# An antibody Fv against a DUF4224 domain-containing protein

The target was a DUF4224 domain-containing protein from Burkholderiales. Its site was a largely helical surface, with a hydrophobic patch among charged side chains.

Target sequence: MATSLTLSKEELRDLTGYEQPSKQLAELHRRGFHRAYIGRHGLVLERAHYEAVCQGATEKAKPKVRPIIRTPAHA

Starting Fv: VH: QVQLQETGGGLVQPGGSMKISCVTSGFTFDIYRMSWVRQSPGKGLEWVAEILSSKLGYTTYYAPSVKGRFTVSRDDSQNMVYLQMNNLRAEDTGIYYCAQPKQYGFIFAYWGQGTTVTVSS VL: DIVLTQTPLTLPVSPGQRATISCRASQSLTVIRLSFLNWYQQKPGQPPKLLVHAASNLQSGVPARFSGSGSGTDFTLTIHPVEPEDFATYYCQQSRRDPVTFGGGTKLEIK

The predicted pose of the binder on its target:
């Protein structure tokens, strides 16, 4: 059976520890699942987004190192 | 280079109050949530408080041991995080770190040097 | 709260040898094949330093002699070969459930 494009209600309960969609959403947003939302049929979290976030793919590259000499004022 | 530096620790009597601060640089502060983690010789590492980004309404979260006594806040214009600690107890003694989690989860990628809070008579 | 139990509390080892540090969680930390378990190193007078996230993902800049493994409730951090700069205290930390919690630490000592 092909894996669903979004997490199931059971997977969402397991991941967040909550039954209520509003609590699930708040927890998912807090944890960095910024694409999670409440849709027409309940909470929506794309499986690809879940996997990417947990593996760090949506995290920006290491915060930019700003060499002191690189800024316009660094003369 | 991400830098975090805590200040404001010191000696305080039980029942007293103290505010500690964390100045940050080297990253886009306003999109990151920020956390306070403390460490004591007897209890080890203990998460204390967290404040979310402006996009998430600056929502705050607290460990049960400090809820109602501590208040975390931030000033994005100054790249600052604060922890107001009221009604301090001896068990609040420790080194307080501010930490920058990765944008997901509670993975504390960068930590400051810490500031020591000592609560004693 | 999820309790993390680290063993051993103190691990004497000689440089060049293998060190294996265990972290056991009171509840599974694995959801949909991904584990919410991180490892930190702390040297005296310094803050913790992230080594491994998601059980096995090595943080950028961490030497390859460090590796993390495990799933469910049982996780390990392995250092091979141990170098003199690796003598420190190591902590596991779970990020699956609020409140986040840390293990009690394992002190890696020179034998």

All structures and outcomes here were computed, and none was tested experimentally. Numbering is sequential along each chain, and residues given without a chain are the target's.

At the start, light-chain CDR-L1 covered the target's Leu15, Tyr50 and Cys54, while heavy-chain Glu50 and light-chain Asp98 formed salt bridges with its Arg30. Each variant was built on the incumbent, the best design up to that point.

## CDR-H3 and the light-chain loops

With heavy-chain Q103K in place, the binder appeared in the prediction to match the incumbent, which was retained. The CDR-H3 glutamine had only grazed the target, and lysine merely brushed Gly32 and Glu59, its charge finding no salt bridge.

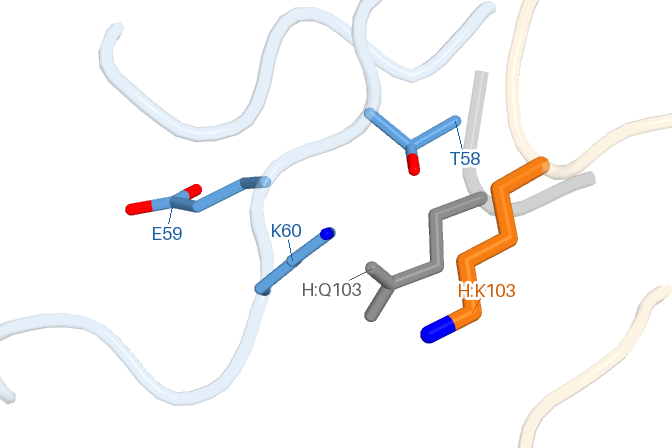
Heavy-chain Q103K near target Thr58, Glu59 and Lys60, with the old side chain gray, the new one orange and target residues blue. The close-ups each come from a single predicted structure, whose polar contacts are dashed; the text follows the consensus of the predictions, so the two can differ.

In the heavy-chain G26T/light-chain S95T variant, the predicted interaction was strengthened, and it became the incumbent. Heavy-chain position 26 had no stable contact before or after, and light-chain Thr95 kept serine's backbone hydrogen bond to Arg31. Elsewhere, heavy-chain Phe27 and Gln103 picked up Lys64 and Glu59, respectively, while light-chain Arg96 lost its bond to Arg31. The benefit may have been indirect, and neither mutation could be credited alone.

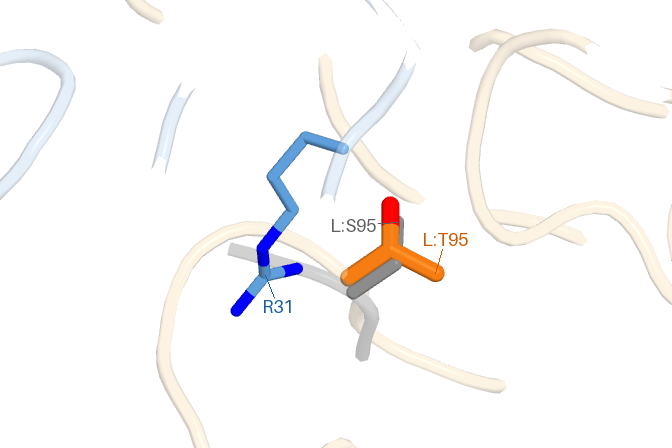
Light-chain S95T beside target Arg31.

The light-chain L34I variant gained predicted affinity and was carried forward. In CDR-L1, leucine had lain against Tyr50, Glu51, Cys54 and Gln55, and isoleucine kept all but Glu51. Its β-branched shape perhaps fitted this helix face better, with less hydrocarbon against a carboxylate.

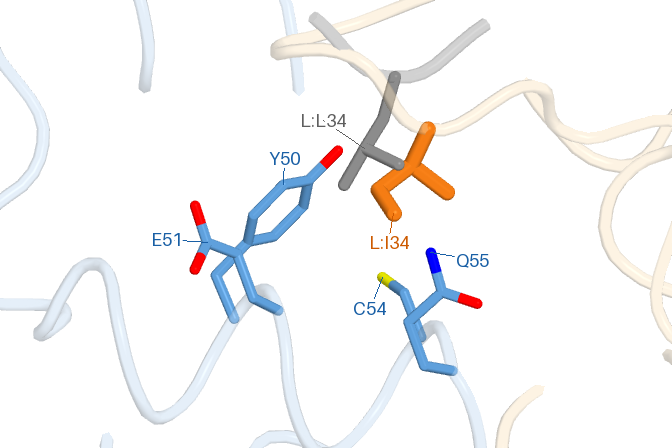
Light-chain L34I with target Tyr50, Glu51, Cys54 and Gln55.

Introducing heavy-chain Q100V left computed affinity essentially unchanged, and the incumbent stayed. Glutamine had skimmed Pro63 from the base of CDR-H3, whereas valine made no lasting contact. The heavy-chain framework also lost contacts with Pro63, Arg66 and Ile68, an early suggestion that the target's C-terminal tail contributed little.

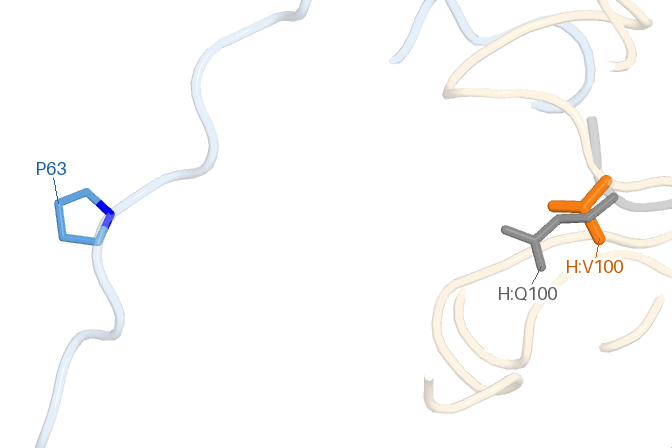
Heavy-chain Q100V near target Pro63.

The heavy-chain Q103L/light-chain I32D variant was predicted to lose affinity and was dropped. Heavy-chain Leu103 rested on Glu59 and hydrogen-bonded to it through the backbone. Light-chain Ile32 had covered Leu7, Glu11 and Tyr50; aspartate kept Tyr50 and paired with Arg47, but sat close to Glu11 and Glu51. Repulsion plausibly outweighed the new salt bridge, although the leucine could have contributed.

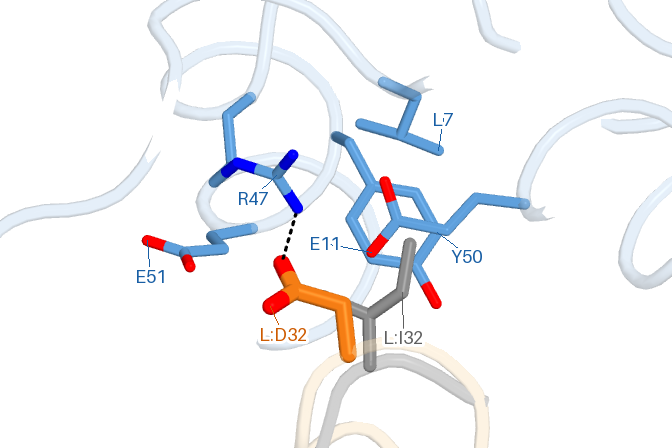
Light-chain I32D among target Leu7, Glu11, Arg47, Tyr50 and Glu51.

Light-chain R33H yielded a binder modelled as equivalent to the incumbent, so it was not kept. Arginine's salt bridge to Glu51 disappeared, and histidine made no persistent contact. That ion pair was apparently worth little, as is common where water competes for the charges.

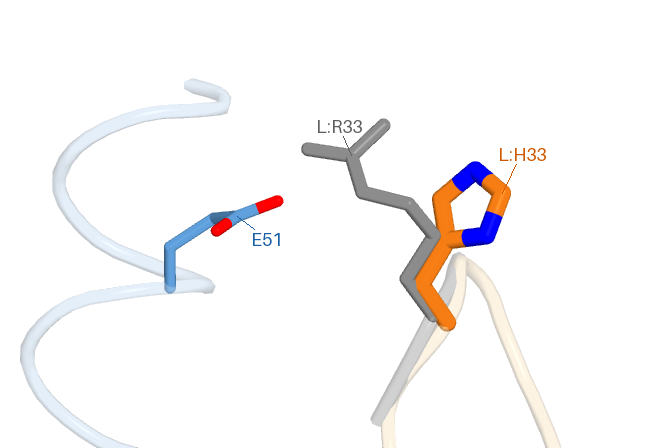
Light-chain R33H near target Glu51.

## Around the target's Arg30 and Arg31

With heavy-chain R33K/light-chain R96L, the binder appeared to equal the incumbent in predicted affinity, and neither mutation was adopted. Heavy-chain Lys33 preserved the hydrogen bond to the Arg30 backbone, though near that residue's positive charge. In CDR-L3, light-chain Leu96 exchanged arginine's salt bridge and hydrogen bond with Asp14 for packing against Leu15. It also took over the backbone bond to Arg31 from light-chain Thr95.

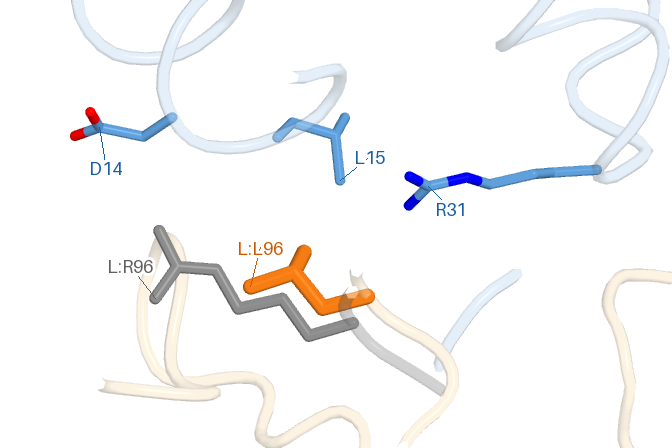
Light-chain R96L with target Asp14, Leu15 and Arg31.

In the heavy-chain F106D/light-chain D98H variant, the computed interaction was preserved, and the incumbent stood. Heavy-chain Phe106 had lain against Arg30 and Arg31, and its replacement formed a salt bridge with Arg30. Light-chain position 98 did the reverse, giving up its salt bridge to lay a ring against Arg30. The arginine thus still had both kinds of partner, which may explain the tolerance.

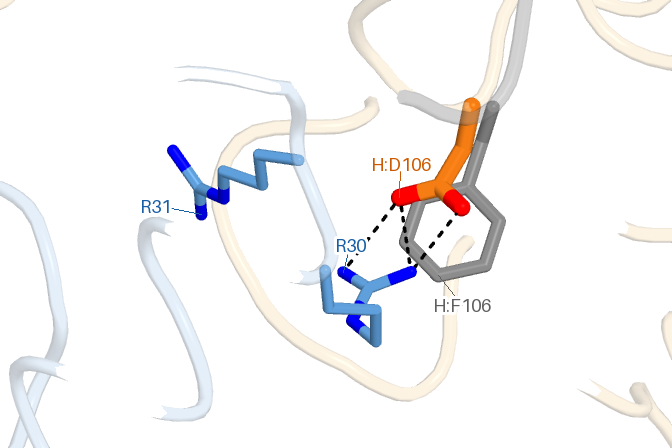
Heavy-chain F106D beside target Arg30 and Arg31.

The heavy-chain R33D/K102R variant kept its predicted affinity without displacing the incumbent. Heavy-chain Asp33 lost the bond to the Arg30 backbone and hardly reached that residue, despite the complementary charge. Heavy-chain Arg102 added a salt bridge to lysine's packing on Glu59, while heavy-chain Gly105 lost its backbone bond to Arg31. Gains and losses may have cancelled.

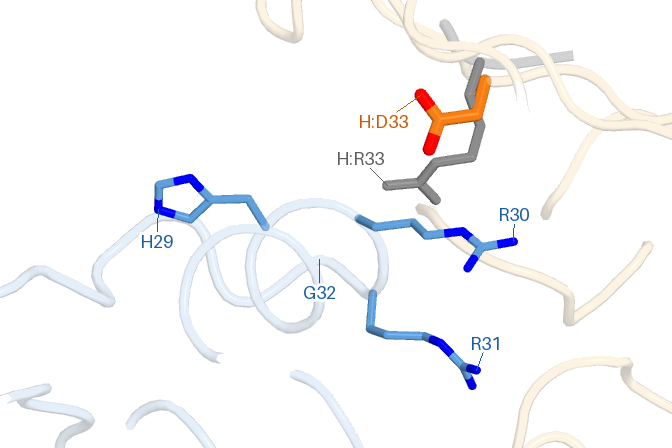
Heavy-chain R33D near target His29, Arg30, Arg31 and Gly32.

Introducing heavy-chain F106V/light-chain I34L sharply decreased predicted affinity, and the variant was discarded. Heavy-chain Val106 lost the packing against Arg30 and scarcely reached Arg31, while light-chain Leu34 returned to Glu51 and left Gln55. Undoing the earlier improvement presumably explained part of the fall. The rest may reflect valine offering Arg30 neither a ring nor a carboxylate, with no compensating mutation.

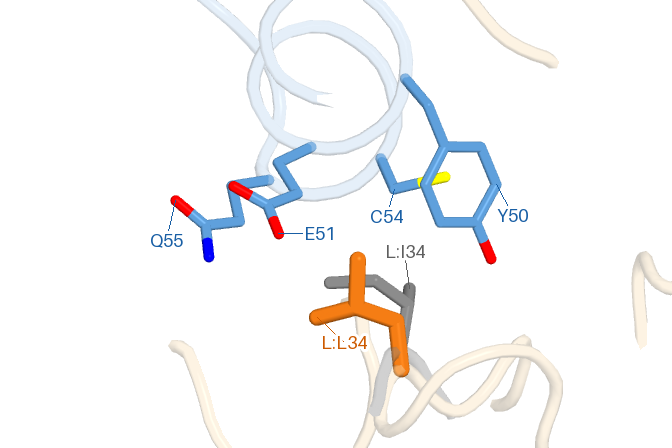
Light-chain I34L with target Tyr50, Glu51, Cys54 and Gln55.

## The patch around Leu15 and Tyr50

The light-chain I32A/R96L variant was predicted to gain affinity and became the incumbent. Light-chain Ala32 gave up Leu7 but stayed against Glu11 and Tyr50, and neighbouring light-chain Val31 picked up Glu11 and Asp14. Light-chain Leu96 again traded Asp14 for Leu15 and a backbone bond to Arg31. The smaller alanine may have let CDR-L1 settle closer, but it was never tried alone, and R96L had been neutral only in combination with another mutation.

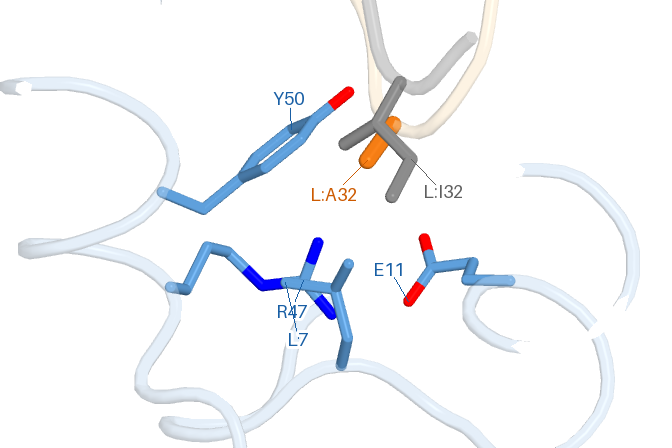
Light-chain I32A among target Leu7, Glu11, Arg47 and Tyr50.

Heavy-chain Y32V/light-chain L96N yielded a looser binder in the model and was set aside. Heavy-chain Val32 lost tyrosine's contact with Pro63, and framework contacts with the tail went too. Light-chain Asn96 left Leu15 and only brushed Arg31, whose backbone bond returned to light-chain Thr95. A short polar side chain probably covered Leu15 poorly, though the two mutations could not be separated.

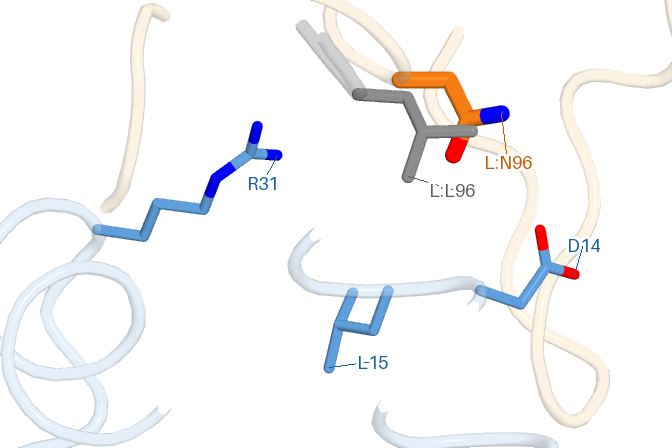
Light-chain L96N near target Asp14, Leu15 and Arg31.

With light-chain I34H in place, the binder was predicted to underperform the incumbent, which remained. Histidine kept Tyr50 and Cys54 but lost Gln55. Since leucine had also ranked below isoleucine even when touching Gln55, side-chain shape seemed to matter more than that single contact.

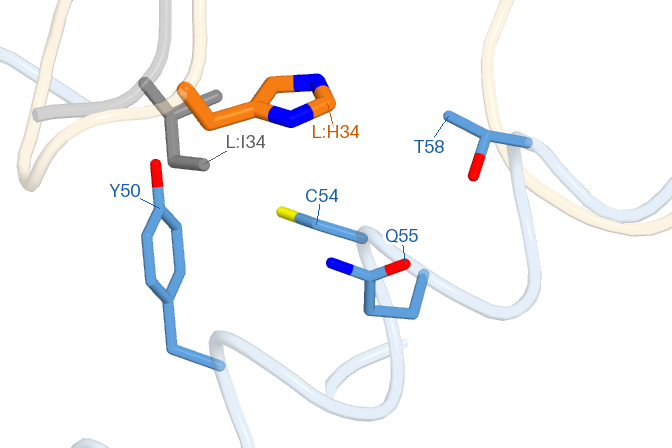
Light-chain I34H with target Tyr50, Cys54, Gln55 and Thr58.

## The target's C-terminal tail

In the heavy-chain T26E variant, the modelled interaction was preserved, and the incumbent was kept. Threonine in CDR-H1 had lightly touched Pro63, Lys64 and Val65, whereas glutamate found no steady partner despite the tail's positive charge. The pose shifted and heavy-chain Val2 and Val23 released the tail, at no evident cost.

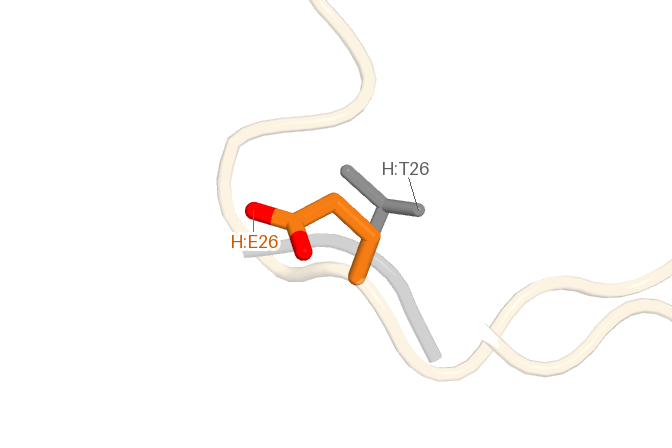
Heavy-chain T26E, with the old binder laid onto the new pose and no target residue close enough to draw.

The heavy-chain Y110H variant likewise kept its predicted affinity and was not adopted. Tyrosine had packed against Pro63 from the end of CDR-H3, and histidine made no stable contact. Aromatic rings often suit proline, but this pairing seemed dispensable.

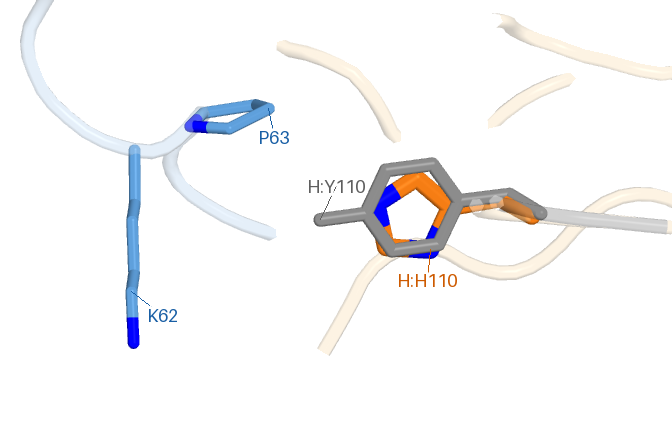
Heavy-chain Y110H near target Lys62 and Pro63.

Introducing heavy-chain F27D left computed affinity about the same, so the incumbent stayed. Phenylalanine had made a backbone hydrogen bond with Lys64 and lain along Lys64, Val65 and Arg66; aspartate only grazed Lys64. The pose moved and framework contacts with the tail were lost again, suggesting that this segment was only loosely held.

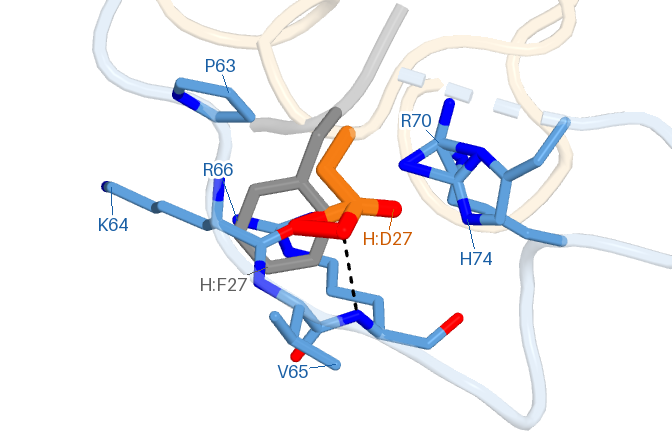
Heavy-chain F27D, with the old binder laid onto the new pose, and target Pro63, Lys64, Val65, Arg66, Arg70 and His74.

## What the target asks of a binder

The best design carried heavy-chain G26T and light-chain I32A/L34I/S95T/R96L. It was predicted to bind far better than the starting Fv, with a confidently modelled interface.

Final Fv: VH: QVQLQETGGGLVQPGGSMKISCVTSTFTFDIYRMSWVRQSPGKGLEWVAEILSSKLGYTTYYAPSVKGRFTVSRDDSQNMVYLQMNNLRAEDTGIYYCAQPKQYGFIFAYWGQGTTVTVSS VL: DIVLTQTPLTLPVSPGQRATISCRASQSLTVARISFLNWYQQKPGQPPKLLVHAASNLQSGVPARFSGSGSGTDFTLTIHPVEPEDFATYYCQQTLRDPVTFGGGTKLEIK

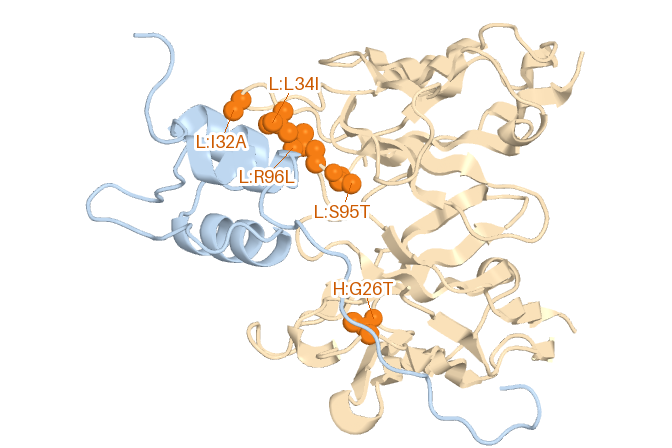
The final complex, with the target pale blue, the binder pale orange and side chains that differ from the start as orange spheres.

The predictions favored compact hydrophobic side chains over the target's Leu15, Tyr50 and Cys54. The clearest preference was for isoleucine over leucine or histidine at light-chain position 34, flanked by light-chain Val31 and Phe36, which were never varied. Light-chain Ala32 and Leu96 were favored as a pair. Variants with aspartate at the first position, near Glu11 and Glu51, or asparagine at the second fared worse, although each carried another mutation.

The target's Arg30 appeared to want both carboxylates and a ring, supplied by heavy-chain Glu50 and Phe106 and light-chain Asp98. The last two could trade roles, but valine at heavy-chain position 106 looked best avoided. Backbone bonds from CDR-H3 and CDR-L3 held the adjacent Arg31.

By contrast, the predictions gave little reason to pursue salt bridges to Asp14, Glu51 or Glu59, or more contact with the tail. They favored effort spent on the fit to the helical patch, while keeping Arg30 well partnered.